Interviewer: The surface in question is a helical face of a MarR family transcriptional regulator from Lachnoclostridium, with both nonpolar and charged side chains. A nanobody covers it.

The target sequence is: MESFLVNFIKMDKLYLQTCHEVVCDYDLTRNEVICLLFLQNNKPLDSAKDIVQYRKISKGLVAKSVESLIDSGYLTVIKDALDSRILHLHPTKECEPILIKLAKARDEFHNYLMAGISEEDQLLLDKISQQMITNLEGMIS

The starting nanobody is: DVQLQASGGGSVQAGGSLRLSCVASQNIFRFVYMGWYRQVPGSQRERVALILFRLIDYAGSVEGRFTISRDNAKNSIYLQMNNLKPEDSAVYYCRAFGLGDYWGQGTQVTVSS

Here is the predicted structure of the unmutated complex.
């Protein structure tokens, strides 16, 4: 296994663990945190279907996590005006303290990863990352 | 291999103060996250305080009474506990993680009414 791919897996796992620990007082599962992170970071995507598609979490686990977040008062649901099978998820005002902590954790984790990397190298990393995503889209199309 | 050693526990009357220390065997700059946890027998460990670089966060039950701090030169983190209550009685553990996840041995805090 290439160390490059293993390092990405390690970074993703550490990022999600860090986010979960920062909001641990709210008694959220890892999947509930993943759902909230998705909704915060991927606008205008806002449905359970979107979370399933982009995070590759099982449909059942997403549904359970969304139901729990609604029951806790952190999300509301609005049916799509044209397709009632689409349910739009909106974070509530009660969820805002959680989202603020998650955004701060993301920013501090980013600063940790970029420590000692020049602005020039960070721009190069962005260009390289974009090319890799383009290559992946070519493979699956 | 990283070792964490927690100390500073003891017995104190309600309203009193204690300061816990946690010394790491290696440079703590390598960790993304450092924090304090506590556990009452029969319950899960709960997070009391954390440091994530410049981000500091506390459990609601201790906010305003406890202060976490870090001394990078001594490879240490601290927990200053003021206005202690009987419900703060627990075994306190320090934790550090980055690419590994390490726990110190606990130090007992007992607060009598």
């Amino acid at each position: 296994m290439e160390s490059f791919l293993v390092n990405f897996i390690k970074m993703d796992k550490l990022y999600l663990q860090t986010c979960h620990e920062v909001v641990c007082d709210y008694d959220l599962t890892r999947n509930e945190v993943i759902c909230l992170l998705f909704l915060q970071n991927n606008k205008p995507l806002d449905s359970a279907k979107d979370i399933v598609q982009y995070r590759k979490i099982s449909k059942g686990l997403v549904a359970k996590s969304v139901e729990s977040l609604i029951d806790s008062g952190y999300l509301t649901v609005i049916k799509d005006a044209l397709d009632s099978r689409i349910l739009h998820l909106h974070p509530t005002k009660e969820c805002e303290p959680i989202l603020i902590k998650l955004a701060k954790a993301r920013d501090e984790f980013h600063n940790y990863l970029m420590a000692g990397i020049s602005e020039e190298d960070q721009l190069l990393l962005d260009k390289i990352s974009q090319q890799m995503i383009t290559n992946l889209e070519g493979m699956i199309s | 291999d990283v070792q964490l050693q927690a100390s500073g526990g003891g017995s104190v009357q309600a309203g009193g103060s204690l300061r816990l220390s946690c010394v790491a065997s290696q440079n703590i700059f390598r960790f993304v996250y450092m924090g304090w946890y506590r556990q009452v027998p029969g319950s899960q460990r709960e997070r009391v305080a954390l440091i994530l670089f410049r981000l500091i966060d506390y459990a609601g039950s201790v906010e305003g009474r406890f202060t976490i701090s870090r001394d990078n030169a001594k490879n240490s983190i601290y927990l200053q506990m003021n206005n202690l209550k009987p419900e703060d009685s627990a075994v306190y553990y320090c934790r550090a993680f980055g690419l590994g996840d390490y726990w110190g041995q606990g130090t007992q805090v007992t607060v009598s009414s």

Designer: All structures and binding effects here are computed predictions, not measurements. Numbering is sequential along each chain, with no antibody scheme.

Interviewer: Take V32I, L55M and L99M. Val32 in CDR1 rests on target Leu14, Phe109 and Tyr112, Leu55 in CDR2 on target Lys104 and Glu108, and Leu99 in CDR3 grazes target Lys10. Which way does predicted affinity move?

Designer: Upward, and this becomes the working design. On the target, Ile32 adds Thr18, Met55 adds Lys101, and Met99 also brushes Leu14. Larger or longer nonpolar side chains probably cover the surface better, though no single change can be credited.

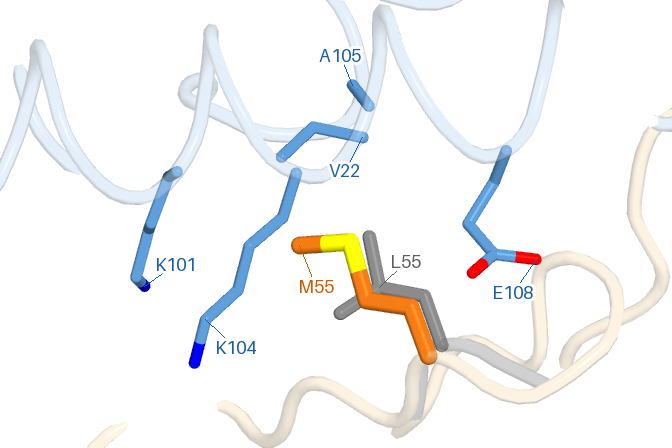
L55M beside target Val22, Lys101, Lys104, Ala105 and Glu108, with the old side chain gray, the new orange and target residues blue. Only one of the repeated predictions is pictured each time, with dashes for its possible hydrogen bonds; some don't hold up in repeat predictions, and the text doesn't count them.

Interviewer: Consider F53K, R54N, R95Q and G98F. In CDR2, Phe53 lies against target Glu108 and Asn111, and Arg54's backbone hydrogen-bonds to that glutamate. In CDR3, Arg95 salt-bridges target Glu21 and Gly98 grazes target Leu14. Is complex formation favoured or disfavoured?

Designer: Neither, by prediction, so the working design stays. Lys53 and Asn54 make backbone bonds to target Glu108, Gln95 has no steady partner, and Phe98 meets target Tyr112. New packing may offset the lost salt bridge.

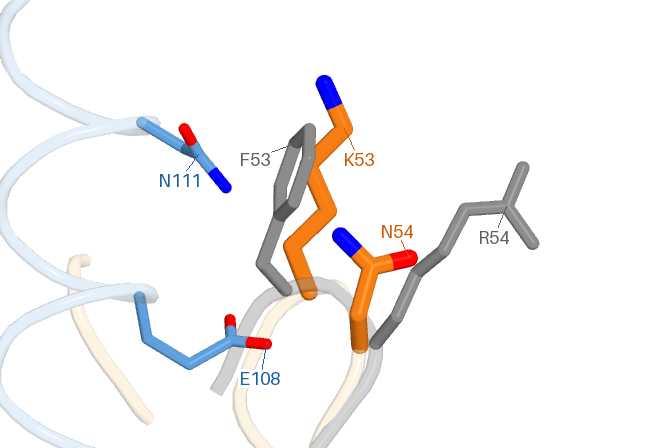
F53K and R54N beside target Glu108 and Asn111.

Interviewer: With I32R, F53N and F97H, the old Ile32 sits among target Leu14, Thr18, Phe109 and Tyr112, Phe53 on target Glu108 and Asn111, and CDR3's Phe97 on target Leu14 and Gln17. Is stronger binding predicted?

Designer: No, it appears far weaker, and the changes are dropped. The nanobody has no reliable placement, so there are no contacts to read. Putting arginine's charge into a largely nonpolar patch is one plausible cause.

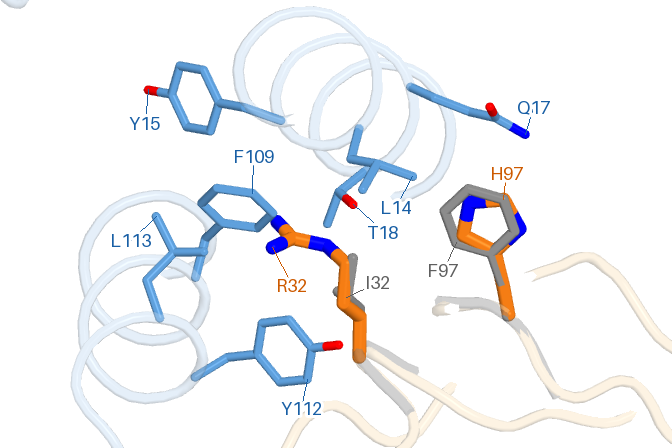
I32R and F97H, laid onto the earlier design's pose, near target Leu14, Gln17, Phe109 and Tyr112.

Interviewer: R95H, F97L and G98N alter the bridge to target Glu21, the packing on target Leu14 and Gln17, and a light touch on that leucine. The effect?

Designer: Neutral, as modelled, and none is kept. His95 loses the bridge, Leu97 retains both partners, and Asn98 skims target Leu14 and Tyr112. Leucine seems able to stand in for the ring, and Arg95 again looks dispensable.

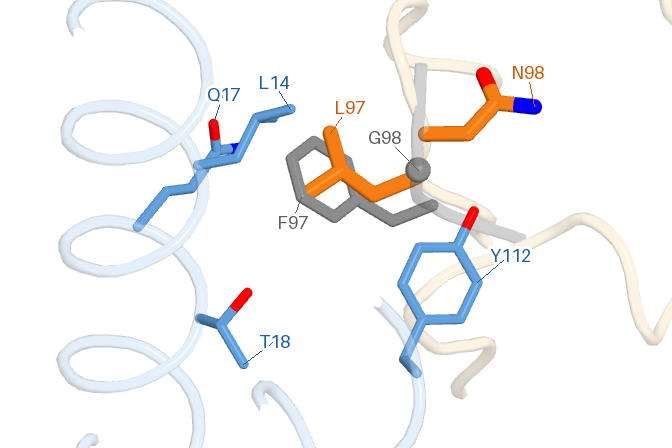
F97L and G98N beside target Leu14, Gln17, Thr18 and Tyr112.

Interviewer: In CDR3, Met99 only brushes target Lys10 and Leu14, and Asp101 target Gln17. Where do M99Y and D101H send affinity?

Designer: Sharply downward in the prediction, so both are discarded. Tyr99 settles against target Lys10 and Leu14, while His101 holds nothing steadily. In the binder's framework, Tyr37 loses packing on target Glu21, and Arg47 switches its salt bridge from target Asp25 to Glu21. These shifts don't readily explain so large a drop.

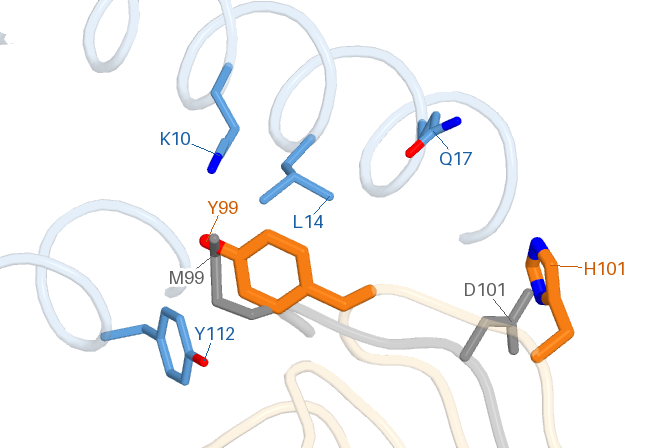
M99Y and D101H beside target Lys10, Leu14, Gln17 and Tyr112.

Interviewer: I32R and F97L replace the isoleucine in the target's patch around Phe109 and the ring on target Leu14 and Gln17. Is the complex favoured?

Designer: It is predicted to be heavily disfavoured, with no dependable arrangement, and the working design stands. Since Leu97 is tolerated in other company, Arg32 is the likelier cause.

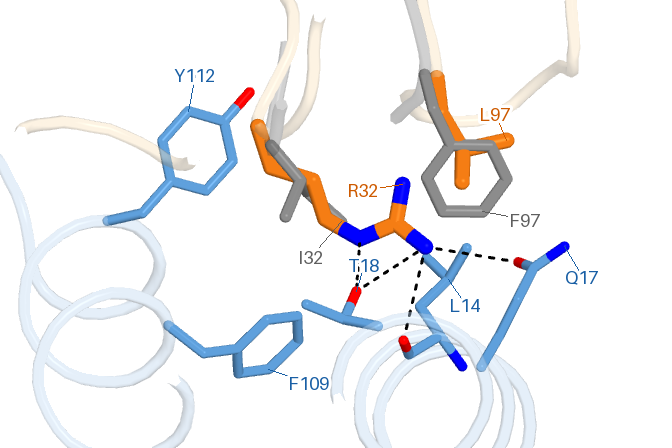
I32R and F97L beside target Leu14, Gln17, Thr18, Phe109 and Tyr112.

Interviewer: Within CDR2, take L50K, L52Y, R54K and Y58S. Leu50 touches target Val22, Leu52 target Thr18 and Glu108, Arg54's backbone bonds to that glutamate, and Tyr58 grazes target Asp25. Is tighter binding expected?

Designer: No, it is expected to be much weaker, and nothing carries forward. No trustworthy complex emerges. A charge and a bulky ring may fit poorly where the leucines lie, but their effects can't be separated from the others.

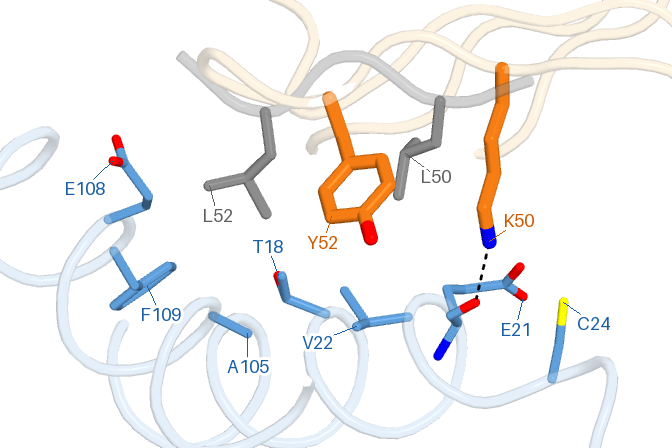
L52Y and L50K near target Thr18, Val22, Ala105 and Glu108.

Interviewer: Now F31Y, L50I and D57N. Phe31 in CDR1 skims target Tyr112, Leu50 meets target Val22, and Asp57 in CDR2 pairs with target Lys101 while lying near the target's like-charged Asp25. The effect, briefly?

Designer: Strongly negative, by prediction, so these are set aside. The binding geometry is uncertain. Asparagine cannot keep the salt bridge, and isoleucine branches closer to the backbone than leucine; either could matter.

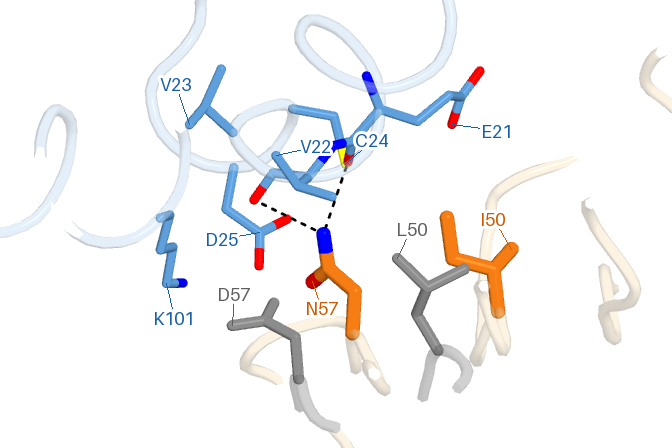
D57N and L50I near target Glu21, Val22, Asp25 and Lys101.

Interviewer: What about I32G, Y33K, L50F and F97V? Ile32 fills its nonpolar patch, neighbouring Tyr33 lies on target Thr18 and Glu21, Leu50 on target Val22, and Phe97 on target Leu14 and Gln17. Up or down?

Designer: Predicted affinity falls steeply, and the working design is unchanged. The nanobody can't be placed with confidence. Shrinking positions 32 and 97 plausibly removes much of the cover over target Leu14.

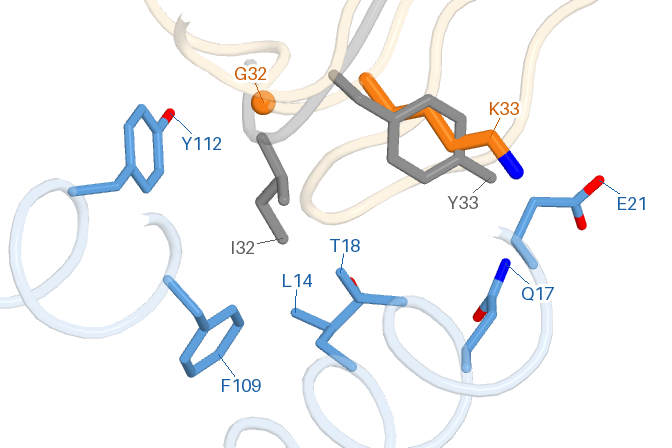
Y33K and I32G near target Leu14, Thr18, Glu21, Phe109 and Tyr112.

Interviewer: Y33F and G98E change the tyrosine on target Thr18 and Glu21, and the glycine grazing target Leu14. Do they favour or disfavour the complex?

Designer: They favour it in the prediction, and both join the working design. Phe33 keeps the same partners, and Glu98 lightly touches target Leu14 and Tyr112. Binder Met55 takes over target Val22 from binder Leu50. The ring seems sufficient without its hydroxyl, but the contacts leave the gain unexplained.

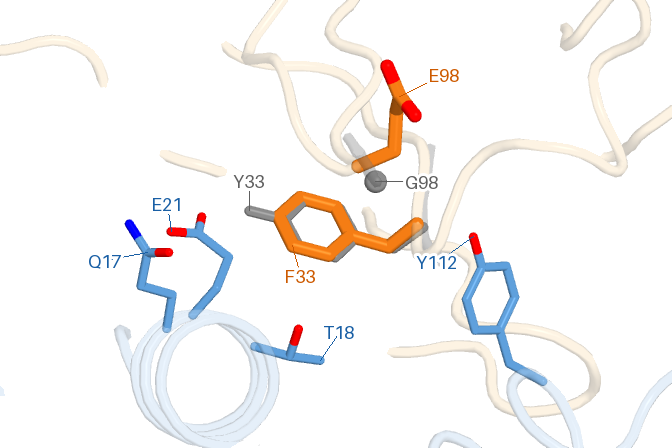
Y33F and G98E beside target Gln17, Thr18, Glu21 and Tyr112.

Interviewer: Take F29T, F33Y and R54K. Phe29 in CDR1 brushes target Tyr112, Phe33 rests on target Thr18 and Glu21, and Arg54 bonds to target Glu108. Is this predicted to bind more strongly?

Designer: No, it appears comparable and isn't adopted. Tyr33 adds packing and a hydrogen bond with target Gln17, without evident net benefit. Thr29 keeps the light touch and Lys54 the bond, presumably because that bond uses the backbone.

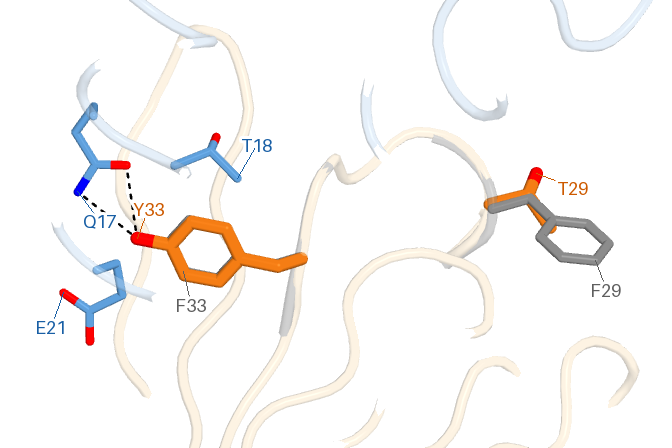
F33Y and F29T with target Gln17, Thr18 and Glu21.

Interviewer: Consider L52I, D57R and F97L. Leu52 sits on target Thr18, Ala105 and Glu108, Asp57 pairs with target Lys101, and Phe97 covers target Leu14 and Gln17. In a word?

Designer: Negative, by a large predicted margin, so none stays. There is no credible docked structure. Arg57 would face the positive target Lys101, and both designs lacking Asp57 fare badly, which hints that its charge matters. Ile52 could also contribute.

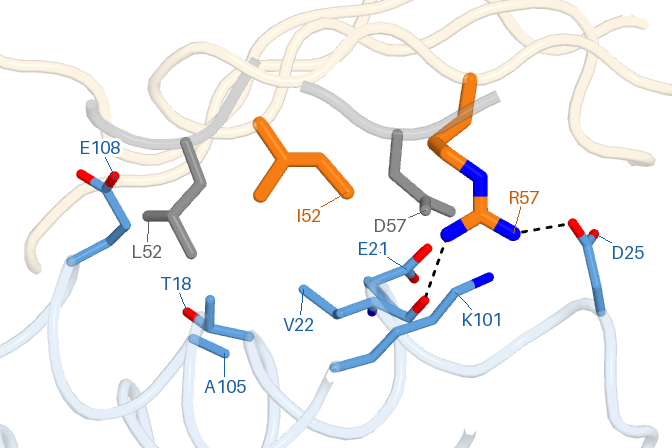
L52I and D57R near target Thr18, Asp25, Lys101, Ala105 and Glu108.

Interviewer: Now F29T, R54K, A59R and E98G. Phe29 skims target Tyr112, Arg54's backbone bonds to target Glu108, Ala59 in CDR2 grazes target Asp25, and Glu98 brushes target Leu14 and Tyr112. Which direction?

Designer: Upward; predicted affinity rises, and all four enter the working design. Arg59 forms a salt bridge with target Asp25. Thr29 and Lys54 preserve the old contacts, and Gly98 just reaches target Leu14. The new charge pair is an appealing explanation, though it is never tested alone.

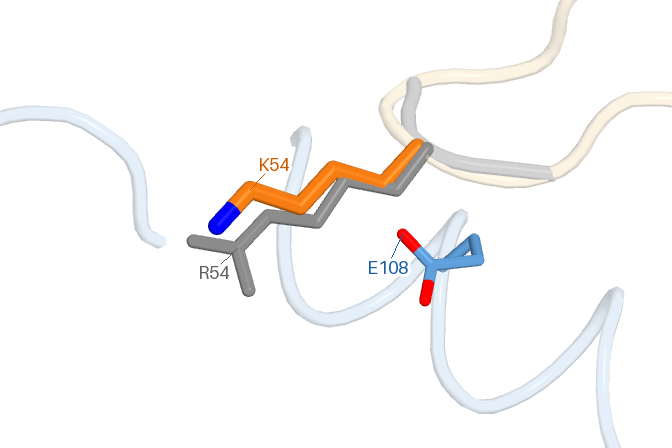
R54K beside target Glu108.

Interviewer: T29L and G98L put leucines where threonine grazes target Tyr112 and glycine target Leu14. Is complex formation favoured?

Designer: Strongly disfavoured, as computed, and neither is retained. Both leucines make only glancing contact, while binder Phe53 loses target Tyr112 and binder Met55 loses target Val22 and Lys101. CDR2 may sit less snugly. Bulk at 98 is an insufficient explanation, since other designs tolerate phenylalanine, asparagine and glutamate there.

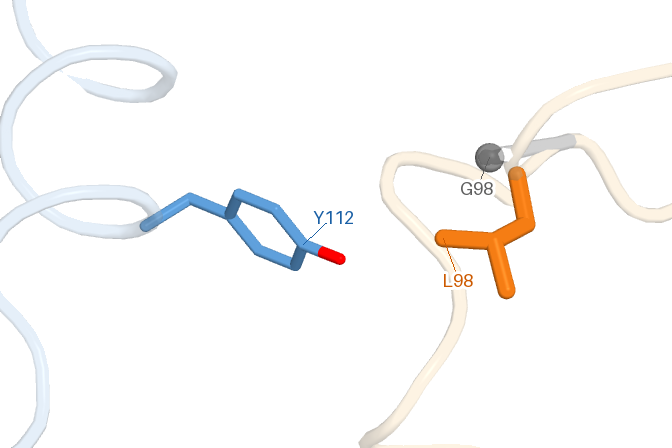
G98L beside target Tyr112.

Interviewer: In CDR1, take R30N, I32L and F33Y. Arg30's backbone bonds to target Tyr112, Ile32 touches target Leu14, Thr18, Phe109 and Tyr112, and Phe33 target Thr18 and Glu21. Is stronger binding predicted?

Designer: No, it appears weaker, so the working design holds. Asn30 and Tyr33 keep those contacts, but Leu32 loses target Leu14 and Thr18, and binder Phe53 loses target Tyr112. Isoleucine's shape may span the patch better.

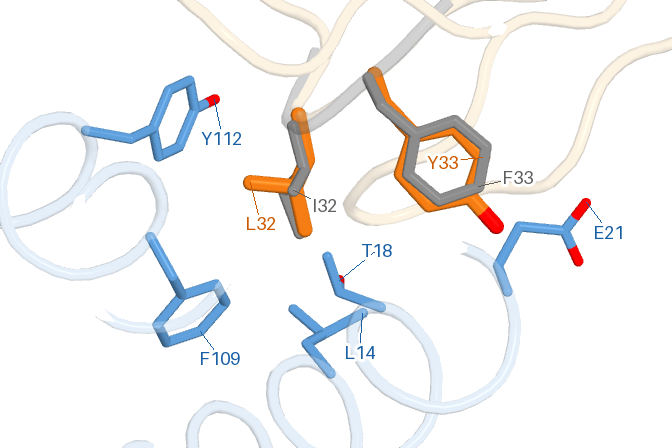
I32L and F33Y beside target Leu14, Thr18, Glu21, Phe109 and Tyr112.

Interviewer: Which design comes out best overall?

Designer: The one carrying F29T, V32I, Y33F, R54K, L55M, A59R and L99M. It is predicted to bind far better than the start, with a confidently modelled interface.

Its sequence is: DVQLQASGGGSVQAGGSLRLSCVASQNITRFIFMGWYRQVPGSQRERVALILFKMIDYRGSVEGRFTISRDNAKNSIYLQMNNLKPEDSAVYYCRAFGMGDYWGQGTQVTVSS

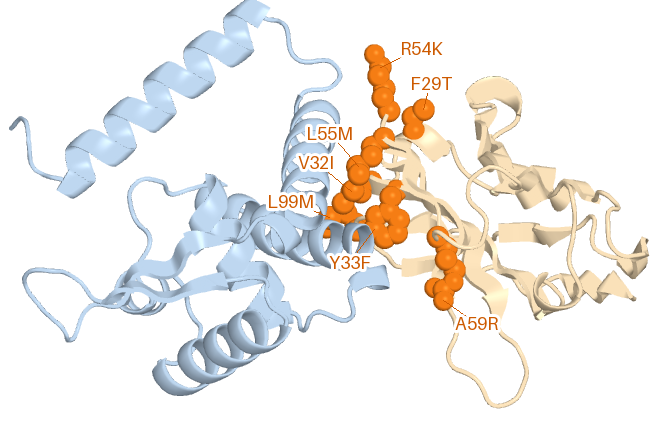
The whole final complex, with the target pale blue, the binder pale orange and side chains that differ from the start as orange spheres.

Interviewer: What does this target want from a binder?

Designer: The predictions favour a nonpolar centre: Ile32 among target Leu14, Thr18, Phe109 and Tyr112, an aromatic ring at 33 over target Thr18 and Glu21, and phenylalanine or perhaps leucine at 97 on target Leu14. Binder Leu52, Phe53 and Met55 extend the packing around target Glu108.

They also favour complementary charges, with binder Asp57 facing target Lys101 and binder Arg59 facing target Asp25. Framework Tyr37 and Arg47 hydrogen-bond to target Glu21, while binder positions 30 and 54 bond through their backbones.

Judging from changes made in groups, they argue against arginine or glycine at 32, replacing the leucines at 50 and 52, or removing the negative charge at 57. Even lightly touching positions call for care, as M99Y with D101H and T29L with G98L both bring large predicted losses.